# Tuning an antibody against a Cro/CI family regulator

The target is a Cro/CI family transcriptional regulator from Bacilli.

Target sequence: MEEKINHGDLFTERMYYYMRQKNLTLHRVSVLAGVTNSTLSNIVYRKSAPKLDTIYKVCNGLNVSVKDFFDFPPYNK

Starting antibody Fv, with heavy (HC) and light (LC) chains each numbered sequentially: VH: EVTLKESGPALVKPTQTLTLTCTFSGFSKYAIYMLFGWIRQPPGKALEWLANIDDGKPADYNPSLKNRLTISKDTSKNQVVLTMTNMDPVDTATYYCAREFPGPFLVWGQGTMVTVSS VL: DIQMTQSPSSLSASVGDRVTITCLASEDIEDELAWYQQKPGKAPKLLIYAASYLKSGVPSRFSGSGSGTDYTLTISSLQPEDFATYYCQQSFGTTYTFGGGTKVEIK

Structure prediction before any mutation:
């Protein structure tokens, strides 16, 4: 059986990578991205996949292009 | 599922250097970050954080122990290694390896008891 | 370095009791607070992360609350398997700190 991709987990891991580099909390990211704290909390803690709109807003809040944010497998092949 | 197992000597003499190895497995092939920490617990006492290792930035260490600790990771061997110099009987404790994500320690190894005595 | 003051250090309770354990952080940790349960001879087990989010598989009688510097773990109806030591842990700073622990004993 092929391993199932959890896209929400990959998004969360990449977001925390940038958060650690920039010393940001999840709450601060929600403010910078213009999303509710519960939107990000549901992605991180309830394993929901983010909407494309949320992805775009988070990337803007982190000051990272969507392209650079997803520059890792499986998204960059 | 991610699993972790600590290994290393159970007995160390004072002044010796302790080297502990944590062997990990069960990460998704799509995992891009593998974050770990070491925590110890002297018998009957509270948990004490020792070190974290991150991808792409320097490791973080407990400031009271910073000059004695080194943490490293070799993903090709599925290992995290903790080195602690100048061991003393007060360092007798159970040492745990744990996976950090996101923020808390989600998965813990069973721990390994290290006794420091002459 | 962020200190975590956990209270009480121990308590005695009966099955069915509501149990409350508190942690005070020396500065605002913005909900970056986890709760762990540890039974003798075992590794700690994560119960709650981000102050209030239950880890999958943890019974709903456990809940976390609080914000800023003040955080609380509540067990709404204590069960026999809940007699253990509980630890809080902050992950806001670059150095992590555990509380001193709260031993919950049978009355």
């Amino acid at each position: 059986m092929e391993e199932k991709i959890n896209h929400g987990d990959l998004f969360t891991e990449r977001m925390y990578y940038y958060m650690r580099q920039k010393n940001l909390t999840l709450h601060r990211v929600s403010v910078l991205a213009g999303v509710t704290n519960s939107t990000l909390s549901n992605i991180v803690y309830r394993k929901s996949a983010p909407k494309l709109d949320t992805i775009y807003k988070v990337c803007n809040g982190l000051n990272v292009s969507v392209k650079d944010f997803f520059d890792f497998p499986p998204y960059n092949k | 599922e991610v699993t972790l197992k600590e290994s290393g000597p159970a007995l160390v003499k004072p002044t010796q250097t302790l080297t502990l190895t944590c062997t990990f497995s069960g990460f998704s092939k799509y995992a891009i970050y593998m974050l770990f920490g070491w925590i110890r617990q002297p018998p009957g006492k509270a948990l004490e954080w020792l070190a974290n290792i991150d991808d792409g930035k320097p490791a973080d260490y407990n400031p009271s122990l910073k000059n004695r600790l080194t943490i490293s990771k070799d993903t090709s061997k599925n290992q995290v290694v903790l080195t602690m110099t100048n061991m003393d009987p007060v360092d007798t404790a159970t040492y745990y390896c744990a996976r950090e994500f996101p923020g808390p320690f989600l998965v813990w190894g069973q721990g390994t008891m290290v006794t420091v005595s002459s | 370095d962020i200190q975590m003051t956990q209270s009480p250090s121990s308590l005695s309770a009966s099955v069915g009791d509501r149990v409350t354990i508190t942690c005070l952080a020396s500065e605002d940790i913005e909900d970056e607070l986890a709760w762990y349960q540890q039974k003798p001879g075992k590794a700690p087990k994560l119960l709650i992360y981000a102050a209030s989010y239950l880890k999958s598989g943890v019974p709903s009688r456990f809940s976390g609350s609080g914000s800023g510097t003040d955080y609380t773990l509540t067990i709404s109806s204590l069960q026999p398997e809940d007699f253990a030591t509980y630890y809080c842990q902050q992950s806001f700073g670059t150095t992590y700190t555990f509380g001193g622990g709260t031993k919950v004993e049978i009355k």

Every structure and change in binding described here is a computed prediction, not a measurement.

## 1. LC Y53Q

The predicted verdict on LC Y53Q is a loss against the starting design. The CDR-L2 tyrosine hydrogen bonds to target S41 and lies against S41 and Y45. With glutamine, the antibody has no reliably placed pose. Glutamine can still form hydrogen bonds, so the ring is probably what is missed.

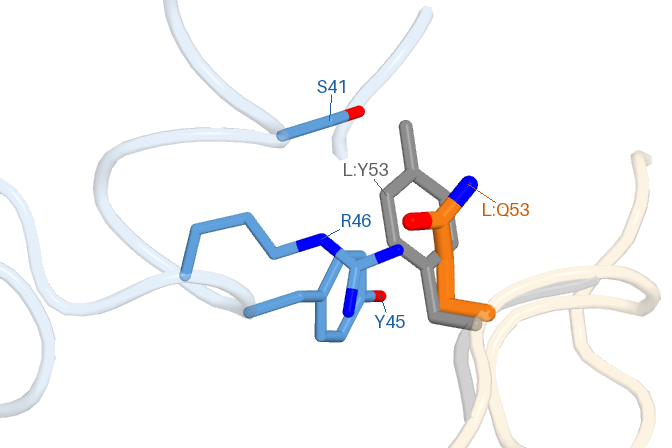
LC Y53Q overlaid on the earlier pose, with the old side chain gray, the new one orange, and target S41, Y45 and R46 blue. Only one of the repeated predictions is pictured each time, with dashes for its possible hydrogen bonds; the description keeps to bonds found in a majority of the models.

## 2. HC A31S + P58K + P102A

With HC A31S + P58K + P102A, predicted binding increases. HC S31 hydrogen bonds to target E13, which alanine only grazed. HC K58 gains packing and a backbone hydrogen bond with target R20, despite their like charges. HC A102 keeps proline's contact with target Y16, gives up V44 and adds a backbone hydrogen bond to Y45.

Elsewhere, HC R99 gains a salt bridge to target E13, HC Y33 trades its hydrogen bond to target R14 for contact with Y16, and HC K29 leaves target E3. No single swap can take the credit, and all three carry forward as the current lead.

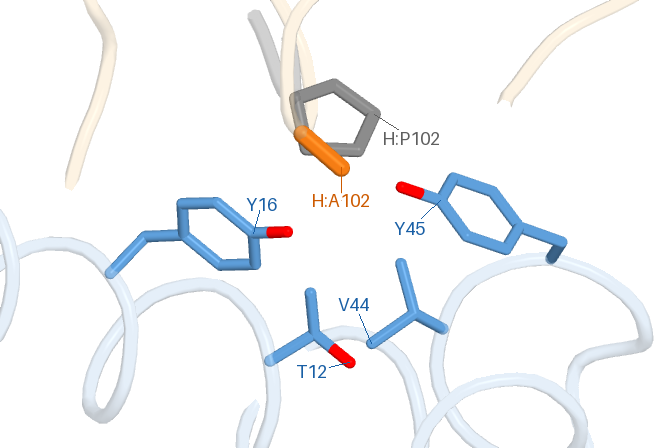
HC P102A beside target T12, Y16, V44 and Y45.

## 3. HC Y33V

For HC Y33V, the computed call is much worse. This CDR-H1 tyrosine spans E13, Y16 and Y17 on a target helix, and the variant has no trustworthy pose. Short, branched valine likely offers neither the reach to cover that surface nor a polar group to compensate.

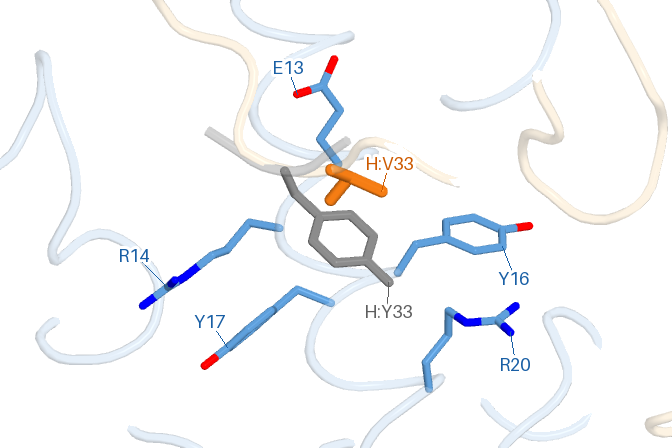
HC Y33V with target E13, R14, Y16, Y17 and R20.

## 4. HC S28R

In the HC S28R variant, the modelled hold on the target is essentially unchanged. Serine's hydrogen bond to target E3 gives way to a salt bridge with E13, and HC Y30 picks up target P73. Exchanging one polar contact for another seems to be an even trade, and serine stays.

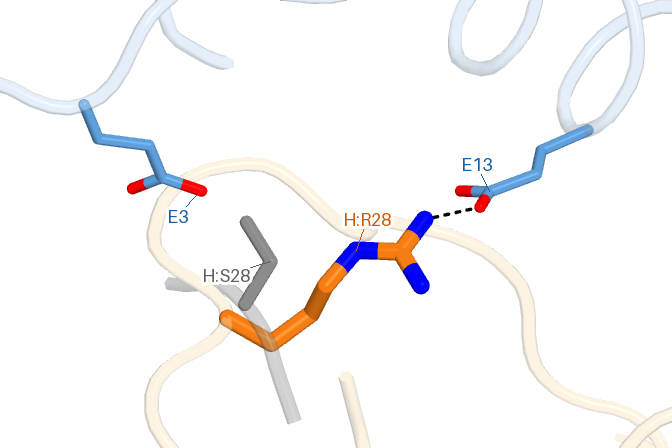
HC S28R with target E3 and E13.

## 5. HC S31Y + HC Y33N + LC Y53F

Carrying HC S31Y + HC Y33N + LC Y53F, the antibody is expected to bind about as well as the current lead. HC Y31 loses serine's hydrogen bond to target E13. HC N33 sits against target E13 and R14, hydrogen bonding to R14 and, through backbone, to R20. LC F53 keeps the ring's contacts with target S41, Y45 and R46.

HC S28 and I32 also lose hydrogen bonds. Asparagine's new bonds may offset the losses, though the swaps cannot be separated. None is kept.

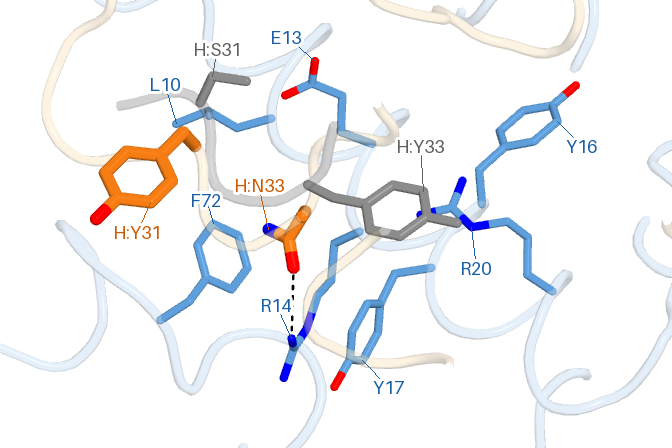
HC Y33N and S31Y among target residues including E13, R14, Y16, Y17 and R20.

## 6. LC A50I

With LC A50I, the antibody is predicted to bind worse than the current lead. Both side chains touch target Y45, so the contacts do not explain the drop. Isoleucine may simply be too bulky for this spot in CDR-L2.

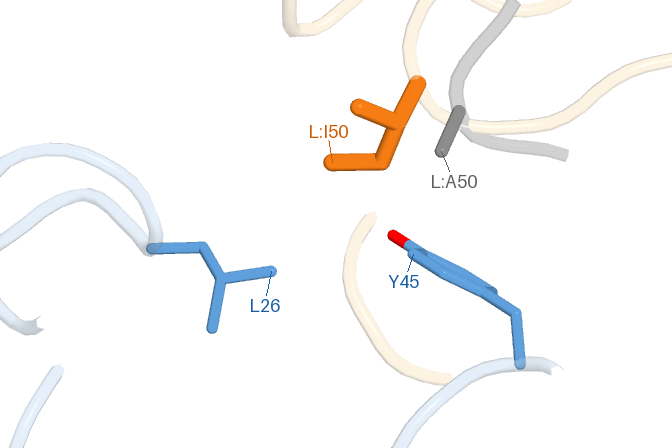
LC A50I near target L26 and Y45.

## 7. HC I32G + HC I53E + LC Y49F

The computed verdict on HC I32G + HC I53E + LC Y49F is a large loss. In the current lead, HC I32 rests against target E13, R14 and F72, with a backbone hydrogen bond to E13. HC I53 only brushes target R20, and framework residue LC Y49 meets target Y45.

The variant cannot be placed with confidence. Glycine removes packing and loosens a loop, glutamate puts charge where a hydrophobic side chain was, and phenylalanine drops a hydroxyl. Any of these could contribute.

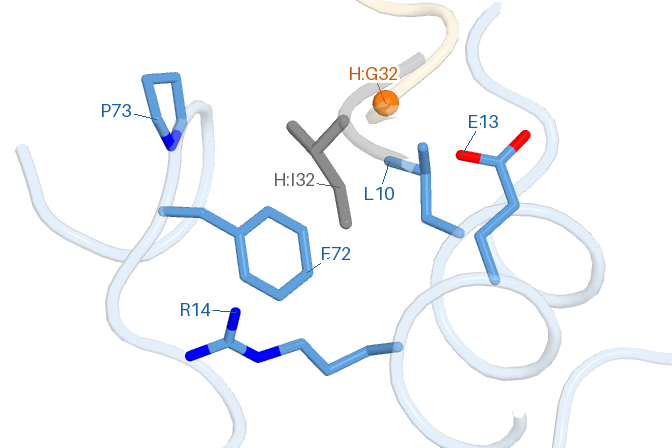
HC I32G overlaid on the earlier pose, with target L10, E13, R14, F72 and P73.

## 8. HC L35E

HC L35E brings a sharp decrease in predicted binding. The CDR-H1 leucine leans on target R20, so glutamate might look like a natural partner, yet no dependable pose emerges. Arginine also has a hydrocarbon stem, and nonpolar contact may matter more here than an opposite charge.

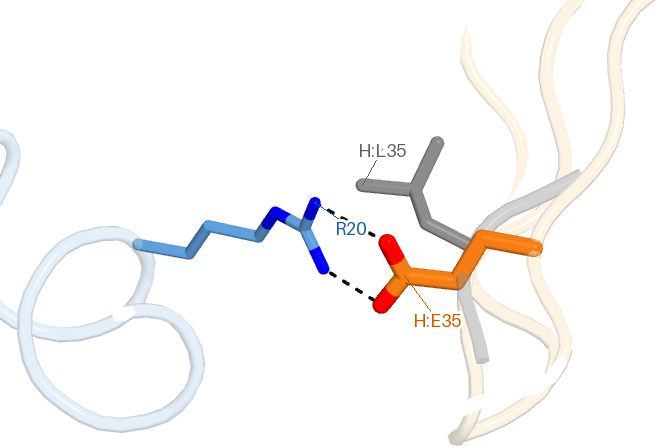
HC L35E beside target R20.

## 9. HC D54Y

For HC D54Y, the modelled call is no real difference. Tyrosine keeps this CDR-H2 position against target R20 but gives up the salt bridge. Neighbors shift too: HC Y33 moves from target Y16 to R14 and HC K29 regains target E3, while HC S31 and L35 lose contacts. These changes may cancel out in this setting. Aspartate stays.

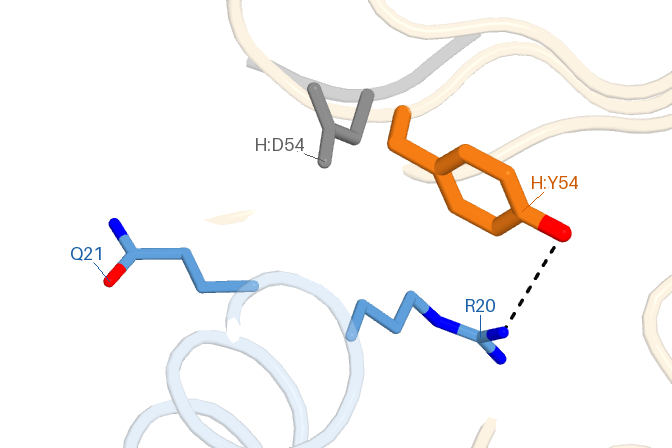
HC D54Y with target R20 and Q21.

## 10. HC D60S + F101N + A102R

In the HC D60S + F101N + A102R variant, the predicted hold is far weaker. The swaps replace HC D60, which forms a salt bridge with target R20, and two CDR-H3 residues that sit against target T12 and Y16. The new pose is too uncertain to read. Lost charge pairing, a missing ring and crowding by arginine are all plausible causes.

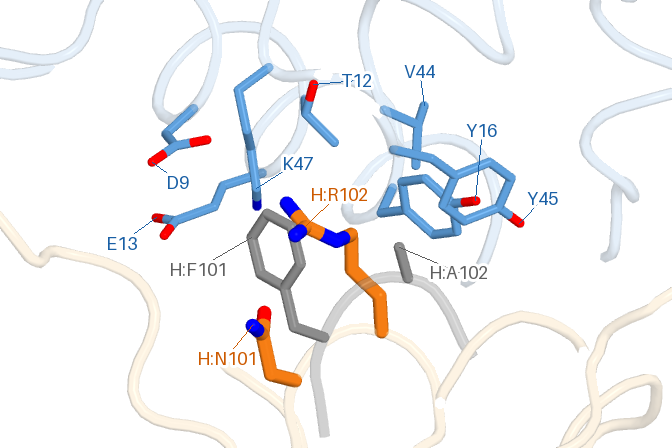
HC A102R and F101N among target residues including T12, E13, Y16 and Y45.

## 11. HC Y30M

Carrying HC Y30M, the antibody is expected to be a weaker binder than the current lead. Methionine reaches the same hydrophobic patch as tyrosine, target I5, L10 and P74. However, HC S31 and I32 both lose their hydrogen bonds to target E13, suggesting that the rigid ring helps position the rest of CDR-H1.

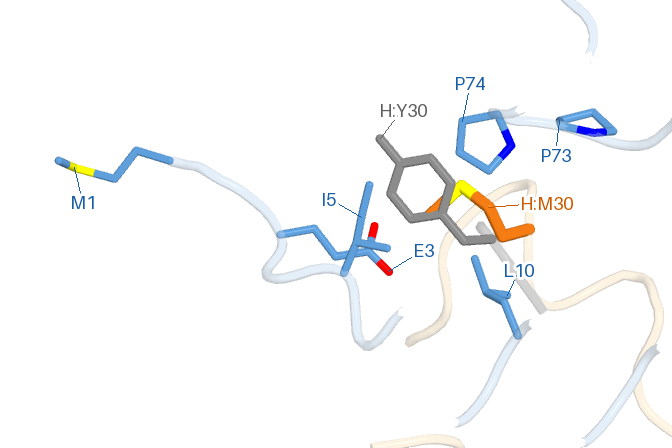
HC Y30M near target residues including I5, L10, P73 and P74.

## 12. HC K58E

With HC K58E, the antibody is modelled to bind far worse than the current lead. Lysine lies against target R20 and makes a backbone hydrogen bond to it. Reversing the charge ought to ease repulsion, but leaves no convincing pose. One possibility is that CDR-H2, already carrying HC D54 and D60, cannot accommodate another acid here.

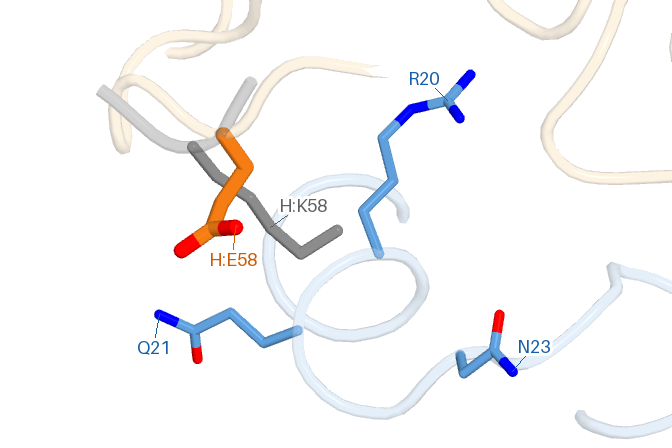
HC K58E with target R20, Q21 and N23.

## 13. HC I32P

The predicted verdict on HC I32P is a gain. Proline keeps isoleucine's contacts with target E13, R14 and F72 and adds L10, although the backbone hydrogen bond to E13 disappears. HC Y30 reaches target P73, and HC Y33 and K58 add hydrogen bonds to target R20. Proline's constrained backbone may hold CDR-H1 in a shape that fits. This variant becomes the current lead.

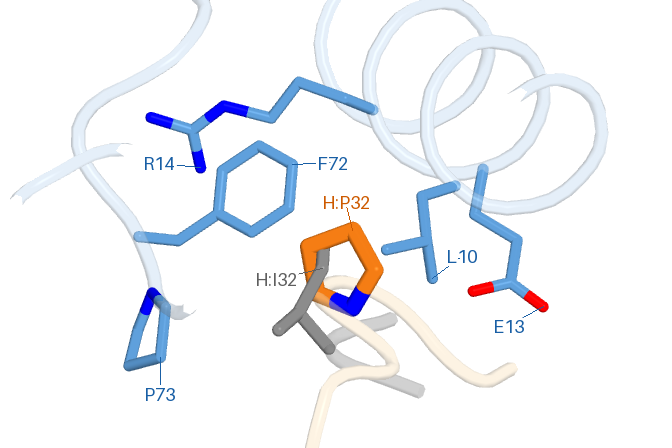
HC I32P with target L10, E13, R14, F72 and P73.

## 14. LC Y53D

With LC Y53D, computed binding falls steeply. Aspartate gains a salt bridge to target R46 but abandons tyrosine's packing across S41, Y45 and R46. Together with the glutamine and phenylalanine variants, this suggests that a broad aromatic face is worth more here than a charge pair.

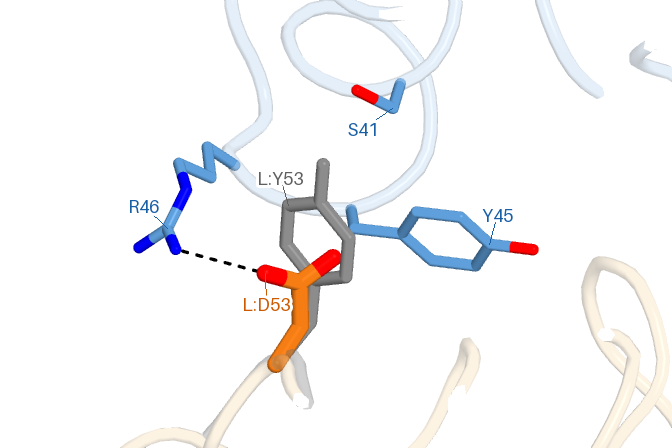
LC Y53D with target S41, Y45 and R46.

## 15. HC D54Y

For HC D54Y, now alongside HC P32, the predicted call is much worse. Tyrosine again touches target R20 without the salt bridge. This time HC P32 loses target R14, and HC Y33 leaves both target E13 and Y16 as it turns to R14. A new salt bridge from HC E100 to target R20 does not rescue it.

The same swap was neutral before the proline arrived, so perhaps a stiffer CDR-H1 is less able to adjust.

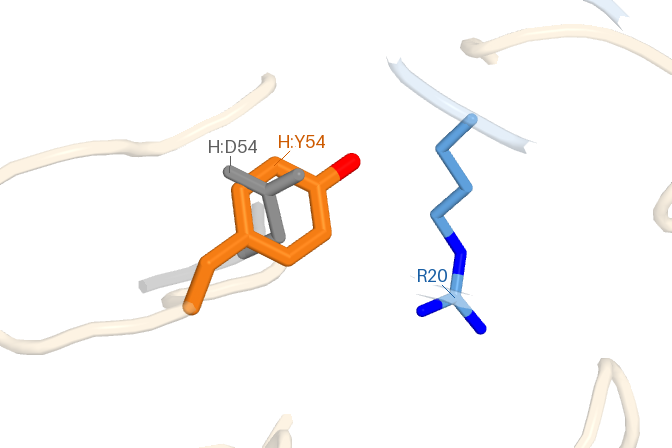
HC D54Y beside target R20.

## 16. HC E100I

In the HC E100I variant, the modelled hold is stronger. Neither side chain at this CDR-H3 position makes lasting contact with the target. HC Y33 loses its hydrogen bond to target R20, and the charge of HC K58 no longer sits close to that arginine. The contacts offer no clear explanation, though isoleucine might stabilize the loop itself. The swap is kept.

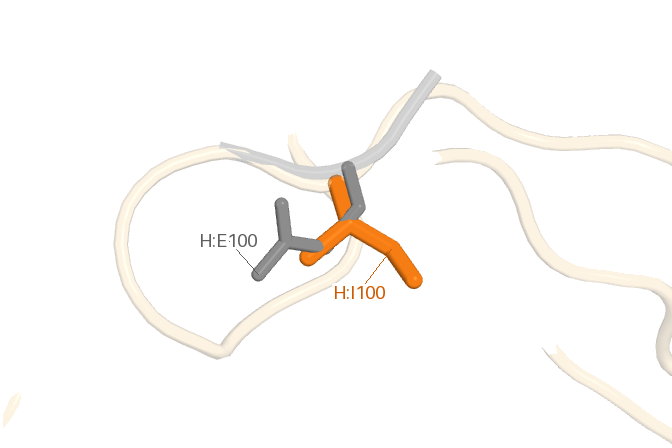
HC E100I, with no target residue close enough to draw.

## What this target wants

The best design carries HC A31S + I32P + P58K + E100I + P102A and an unchanged LC. It is predicted to bind far better than the start, with a confidently modelled interface.

Final sequence: VH: EVTLKESGPALVKPTQTLTLTCTFSGFSKYSPYMLFGWIRQPPGKALEWLANIDDGKKADYNPSLKNRLTISKDTSKNQVVLTMTNMDPVDTATYYCARIFAGPFLVWGQGTMVTVSS VL: DIQMTQSPSSLSASVGDRVTITCLASEDIEDELAWYQQKPGKAPKLLIYAASYLKSGVPSRFSGSGSGTDYTLTISSLQPEDFATYYCQQSFGTTYTFGGGTKVEIK

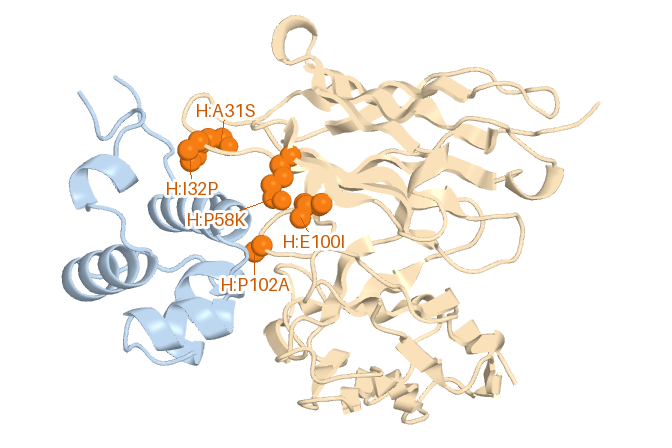
The final complex, with the target pale blue, the antibody pale orange and the changed side chains as orange spheres.

The predictions favor a CDR-H1 fitted closely to the target helix around E13. That means an aromatic HC Y30 on the hydrophobic patch beside it, a small hydrogen-bonding HC S31, a rigid HC P32, and HC Y33 spanning target E13, Y16 and Y17. In CDR-H3, the favored design pairs HC R99 with target E13, sets the HC F101 ring and small HC A102 against the same helix, and has a nonpolar HC I100.

Around target R20, they favor salt bridges from HC D54 and D60, with packing from HC L35 and K58. Around target Y45, they favor a small side chain at LC 50 and a ring at LC 53.

They disfavor valine at HC 33, methionine at HC 30, and tyrosine at HC 54 once HC P32 is present. They also argue against adding an acid just because a target arginine is nearby: at HC 35, HC 58 and LC 53, that brings large predicted losses.